The target was a cellulose binding domain-containing protein from Micromonosporaceae.

Target sequence: MEQRVRRGVRAHQPGSTAVTSWVVEFDLPAGSRVSSSWSSVRTQTGQHYRFTNATYNGDIAPGASEAFGFNVAGTGTPVNCTVNGRPC

Starting nanobody, numbered sequentially along the chain: QVQLQESGGGLVQAGGSLRLSCAASGSTSSIFEMGWYRQAPGKEREFVAGIKSDGNTNYADSVKGRFTISRDNDTVYLQMNSLKPEDTAVYYCAAWPLDPVNPNLLPMYWGQGTQVTVSS

Structure prediction before any mutation:
Amino acid sequence: MEQRVRRGVRAHQPGSTAVTSWVVEFDLPAGSRVSSSWSSVRTQTGQHYRFTNATYNGDIAPGASEAFGFNVAGTGTPVNCTVNGRPC
Amino acid sequence: QVQLQESGGGLVQAGGSLRLSCAASGSTSSIFEMGWYRQAPGKEREFVAGIKSDGNTNYADSVKGRFTISRDNDTVYLQMNSLKPEDTAVYYCAAWPLDPVNPNLLPMYWGQGTQVTVSS
């Protein structure tokens, strides 16, 4: 039976400027994969995952956050995570 | 660490209303966001509505003006008005707690789901 782990990433917008979109990227260790995801649009190249905002959660006010979630099949934890180019 | 208990689902005629509730318990001292997702047979789970600890709300376009999310401490409600057959789905409560050690890579919690069936 393959282990599945629910995870989420909070896309936090620091500073005084709002954004109207966000991109989260991360890698998973070999042997793990994203099996499902929500509140985002997922694309993948090998073990690299890119999540962009859904139609309803792209606007982030200064100091605010949005979030999305996913299930990981396997025991790996995301590494090299960025939100709009900034480390998670 | 967080348990979610949904209630309020059922069978309703098109044009009718239902109110869903979800109570969170366990280590709930800092929940960033609570919300509702739904999943119809053969489809992926989709966002319905969410409410953050600061009161900010988001709605899927398909439910705006018909559904209202509200929150009282660690209980979230979804008032669903003017229901349509396409709203038929299992509705899942979800919660995003803050993790003081890793605030940006948080575990997400789901309830077991409550069925909403809208007949024409």

All structures and binding outcomes here are computed predictions, with no affinity measurements behind them.

## Mutant 1

P107→N and M108→V changed the nanobody's CDR3, where P107 grazed target R6 and M108 packed against target W38. The mutant was a better predicted binder and became the current lead. V108 kept W38 and added target R6 and R7, while N107 only brushed those arginines. Binder F32 and W96 also gained packing. Compact valine may have seated the loop better, though either edit could have been responsible.

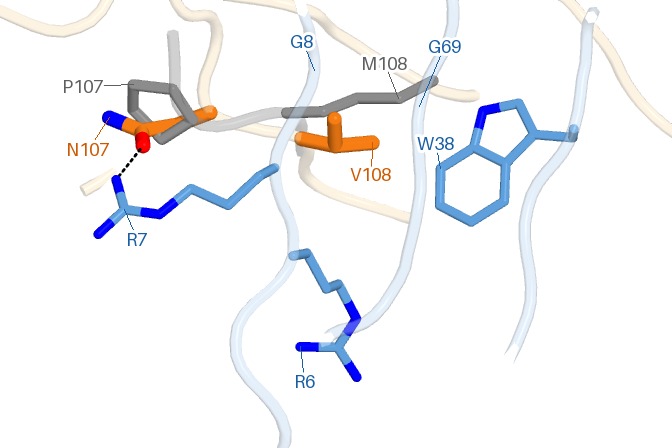
P107→N and M108→V near target R6, R7 and W38, with old side chains gray, new ones orange and target residues blue. These views use one predicted model apiece and draw its polar contacts as dashes; the text counts only contacts that most of the models share.

## Mutant 2

Next came N104→G and L105→R in CDR3. N104 hydrogen-bonded to target R10 and C88, while L105 lightly touched target G8 and V9. The predicted effect was negative, and no reliable binding pose emerged. Glycine may have loosened the loop, or arginine may have been repelled by the target's arginine-rich strand.

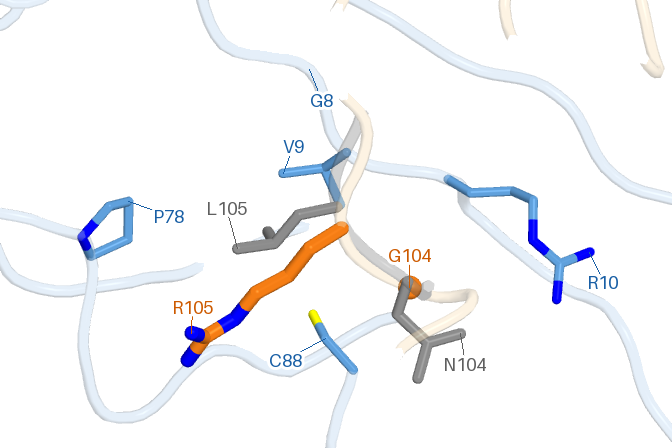
N104→G and L105→R beside target G8, V9, R10 and C88.

## Mutant 3

N104→I was paired with L106→H. Like N104 at target R10, L106 paired backbone to backbone with target G8, and it packed against G8 and R10. This was expected to be a weaker binder than the current lead. Its placement was uncertain, perhaps because both residues anchoring CDR3 along that strand had changed.

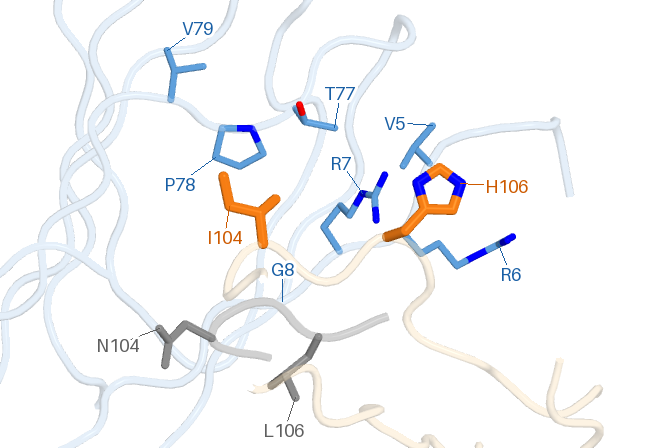
N104→I and L106→H laid onto the earlier design's pose, near target R6, R7, G8 and P78.

## Mutant 4

F32→Q replaced a CDR1 ring lying against target R10, S65, E66 and A67, and N107→S changed a residue that skimmed target R6 and R7. A poorer predicted binder resulted. Q32 hydrogen-bonded to R10 but lost the packing, S107 grazed only R6, and binder P103 and N104 lost their bonds to R10. The ring may have helped position that arginine for CDR3.

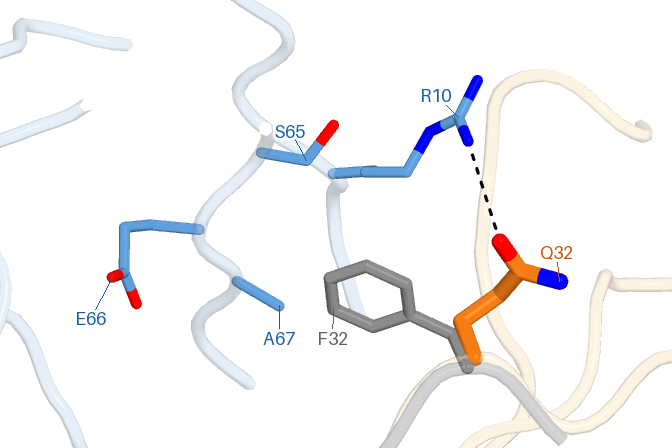
F32→Q beside target R10, S65, E66 and A67.

## Mutant 5

N104→L and L106→Y revisited the residues paired with target R10 and G8. The predicted effect was strongly negative, with no dependable pose. Leucine cannot make asparagine's side-chain hydrogen bonds, and tyrosine may have fitted the strand poorly.

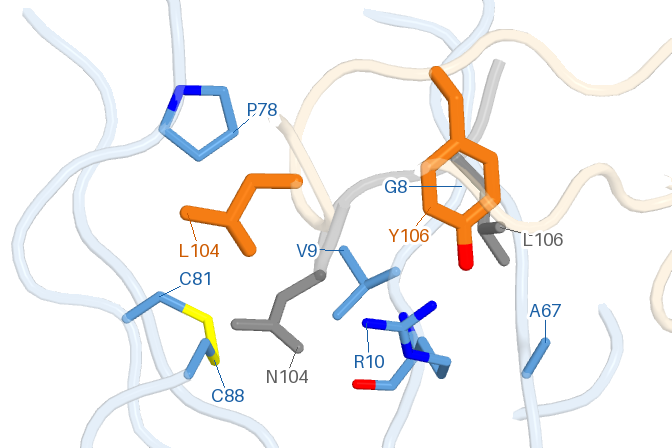
N104→L and L106→Y near target G8, R10 and C88.

## Mutant 6

F32→L and L106→I altered side chains that both packed against target R10. The mutant was expected to be a much weaker binder and could not be placed reliably. Both replacements were hydrophobic, suggesting that shape mattered too.

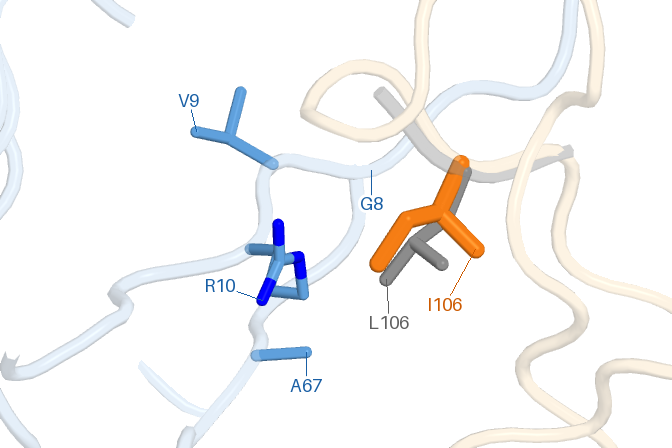
L106→I near target G8, V9, R10 and A67.

## Mutant 7

P103→Q changed a CDR3 proline whose backbone bonded to target R10, and L106→Y changed the partner of target G8. It was a poorer predicted binder, lacking a clear pose. Losing proline's rigidity or leucine's fit could have disturbed the strand pairing.

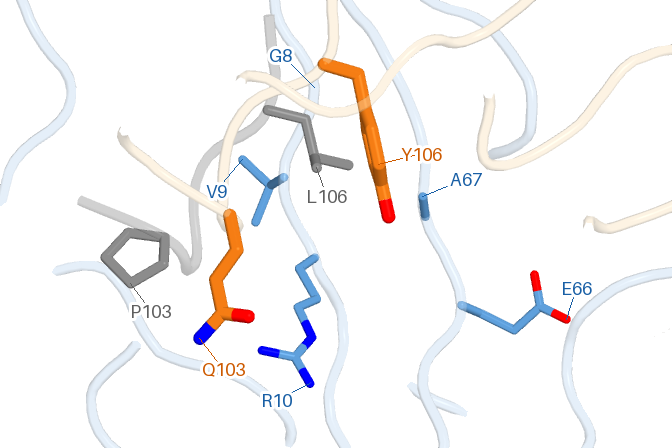
P103→Q and L106→Y near target G8, R10 and A67.

## Mutant 8

D99→L removed a CDR3 acid that just reached target R7, while N104→G removed the side chain against target R10 and C88. The predicted effect was negative, and the pose was unresolved. A lost charge attraction or a floppier loop might explain it.

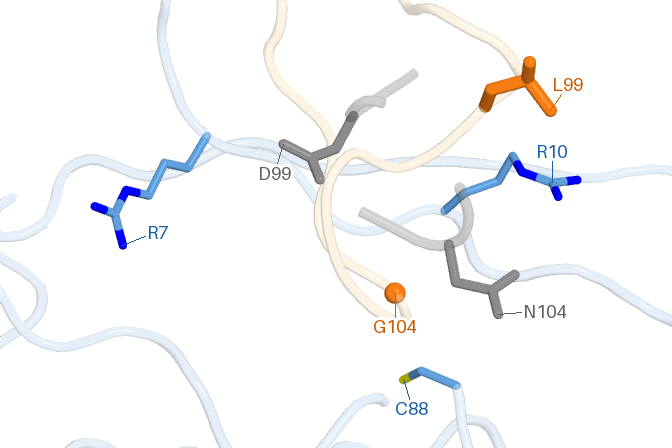
D99→L and N104→G near target R7, R10 and C88.

## Mutant 9

Y59→N changed a CDR2 residue grazing target Y56, and V108→L lengthened the side chain against target R6, R7 and W38. This mutant was expected to be a weaker binder. N59 still grazed Y56 and binder D61 gained a hydrogen bond to target T55, but L108 lost R7. Leucine possibly fitted less snugly than valine.

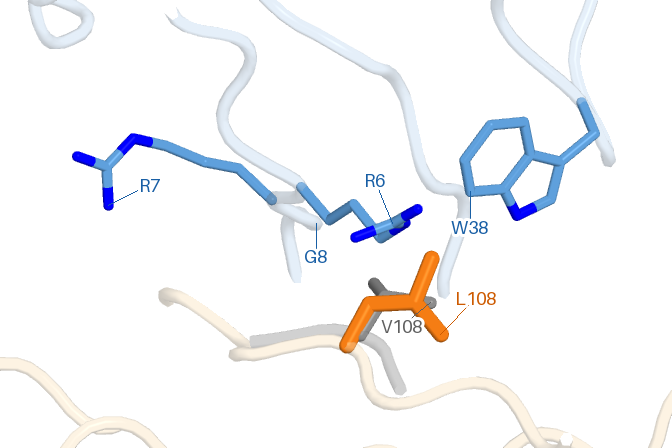
V108→L beside target R6, R7 and W38.

## Mutant 10

F32→E replaced the ring against target R10 and S65–A67, and K52→T removed a CDR2 salt bridge to target E66. The result was a far poorer predicted binder without a credible pose. Removing a positive charge and adding a negative one beside E66 probably turned attraction into repulsion.

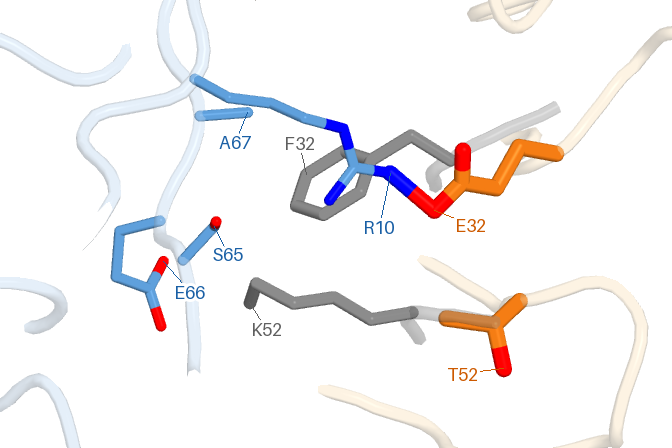
F32→E and K52→T near target R10, S65, E66 and A67.

## Mutant 11

L105→F and N107→G changed CDR3 residues with only glancing contacts, L105 at target G8 and V9, and N107 at target R6 and R7. The mutant was expected to be a stronger binder and replaced mutant 1 as the current lead. F105 packed against target V9, P78 and C81, while G107 made no lasting contact. Binder F32 lost target E66, and N104 lost its bond to target C88. The ring's reach into a nonpolar patch plausibly outweighed those losses, though glycine may also have helped.

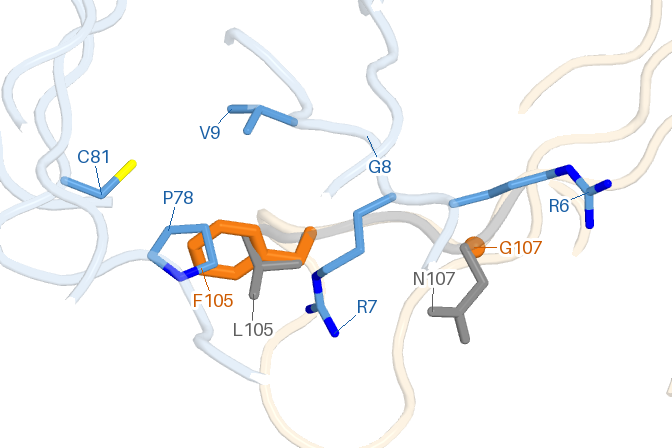
L105→F and N107→G near target R7, V9, P78 and C81.

## Mutant 12

N102→H altered a CDR3 residue brushing target C88, and F105→T removed the ring on target V9, P78 and C81. The predicted effect was sharply negative. No pose was well supported, and threonine was probably too short and polar to cover that patch.

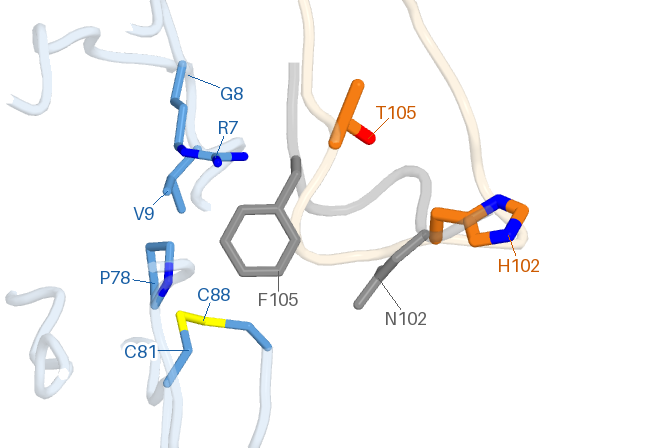
N102→H and F105→T near target V9, P78, C81 and C88.

## Mutant 13

F32→W enlarged the ring on target R10, S65 and A67, while V108→I enlarged the residue on target R6, R7 and W38. It was a poorer predicted binder. Yet those contacts all survived, W32 added target E66, and binder L98 packed against R10, so the contacts did not explain the decline.

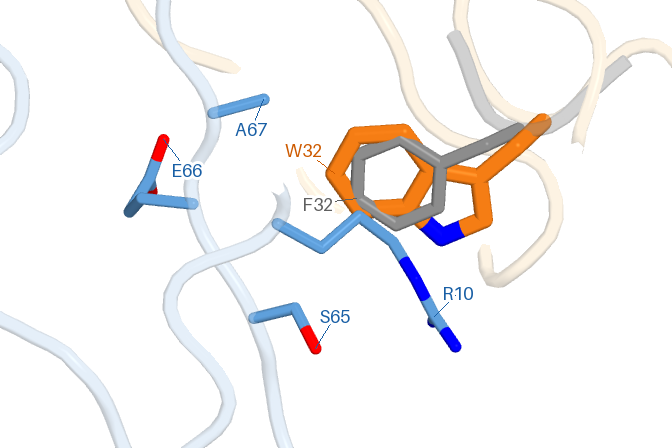
F32→W beside target R10, S65, E66 and A67.

## Mutant 14

N102→I and L106→S changed a light contact with target C88 and the leucine on target G8 and R10. A much weaker binder was expected, and its position was uncertain. Serine may have left too little side chain to shield the backbone pairing.

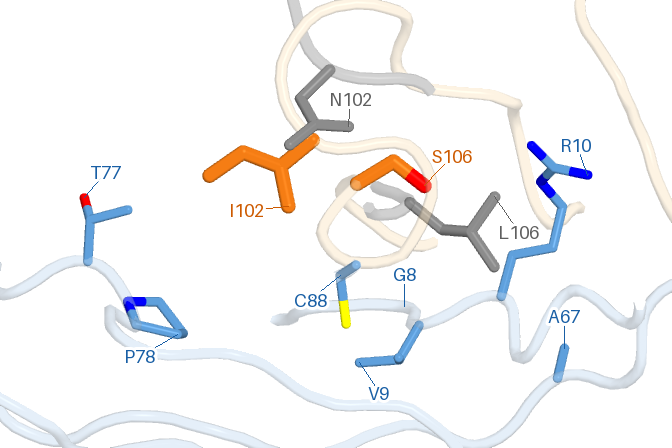
N102→I and L106→S near target G8, R10 and C88.

## Mutant 15

L98→Q changed a CDR3 residue skimming target R10, and V108→I again changed the one against target R6, R7 and W38. The predicted effect was negative. Q98 still skimmed R10, while I108 bonded to R6 through the backbone and packed against R7, W38 and target G69. The contacts offered no clear cause, though both isoleucine mutants had now trailed the current lead.

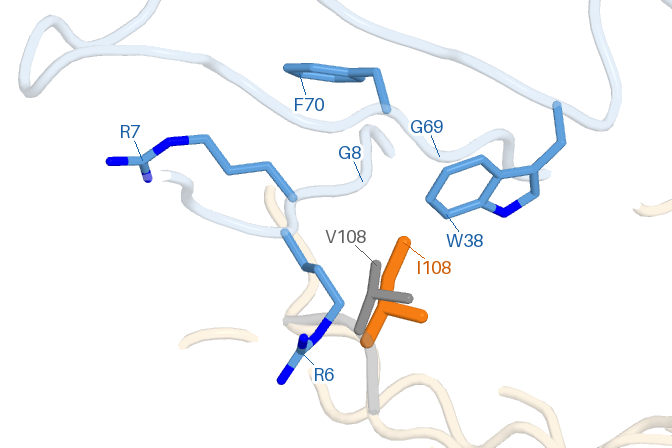
V108→I beside target R6, R7, W38 and G69.

## Mutant 16

F105→Y added a hydroxyl to the ring on target V9, P78 and C81, and L106→F put a ring at the position against target G8 and R10. This was a much poorer predicted binder, with no convincing pose. The hydroxyl may have been unwelcome, but position 106 was also suspect, since every mutant that changed it had lost its pose.

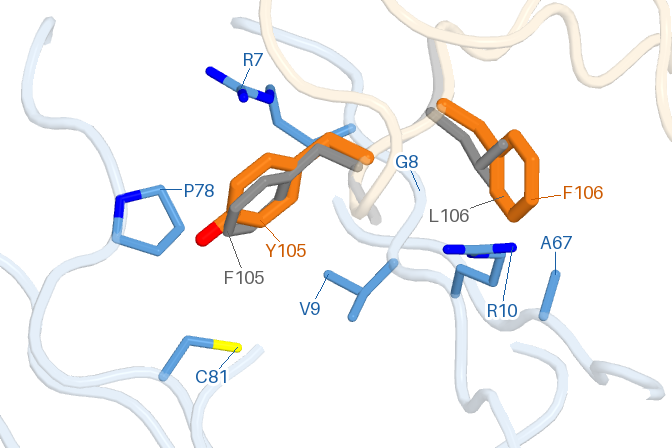
F105→Y and L106→F near target G8, V9, R10 and P78.

## Mutant 17

N56→G removed a CDR2 side chain grazing target E66, and W96→Y shrank a CDR3 ring packed against target W38, A67, F68 and G69. The mutant was expected to be a much stronger binder and became the current lead. G56 had no persistent contact, and Y96 traded the broad packing for a hydrogen bond to W38. That bond, relief of crowding or an easier CDR2 turn might have helped, but the edits were not tested separately.

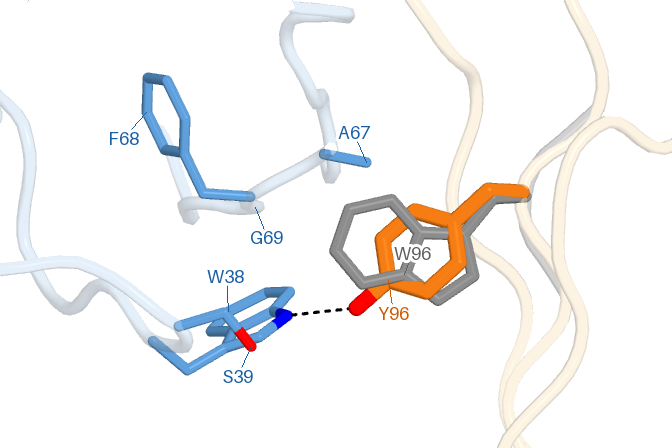
W96→Y near target W38, A67, F68 and G69.

## What the predictions favored

Mutant 17 was the best overall, a far better predicted binder than the start, with a confidently modelled interface. It carried N56→G, W96→Y, L105→F, N107→G and M108→V.

Final sequence: QVQLQESGGGLVQAGGSLRLSCAASGSTSSIFEMGWYRQAPGKEREFVAGIKSDGGTNYADSVKGRFTISRDNDTVYLQMNSLKPEDTAVYYCAAYPLDPVNPNFLGVYWGQGTQVTVSS

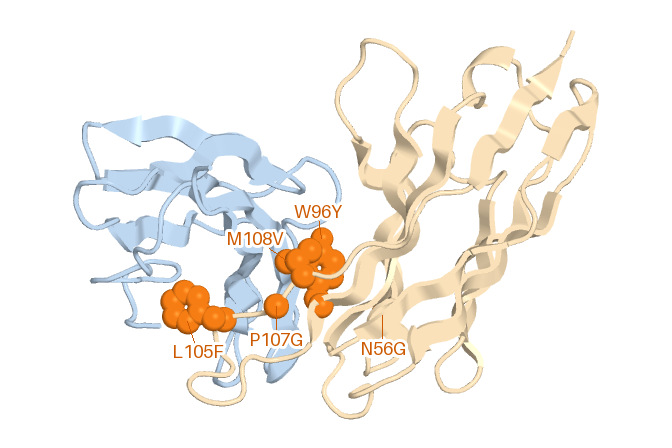
The final complex, with the target pale blue, the binder pale orange and side chains differing from the start as orange spheres.

Because edits came in pairs, individual preferences remain inferences. The predictions favored CDR3 running along target G8–R10, held by backbone bonds from binder P103, N104 and L106, with phenylalanine at 105 covering target V9, P78 and C81. Around target W38 they favored compact valine at binder 108 and hydrogen-bonding tyrosine at 96, alongside the untested framework residues Y37 and W110. Binder F32 supplied a ring against target R10, K52 a positive charge for target E66, and N58 a hydrogen bond to E66, while F47 packed against target Y56. Binder positions 56 and 107 accepted glycine.

The changes to avoid, by these predictions, were replacing binder N104 or L106, swapping F32 even for another hydrophobic residue, placing polar groups at 105, exceeding valine's size at 108, and making the binder more acidic beside target E66.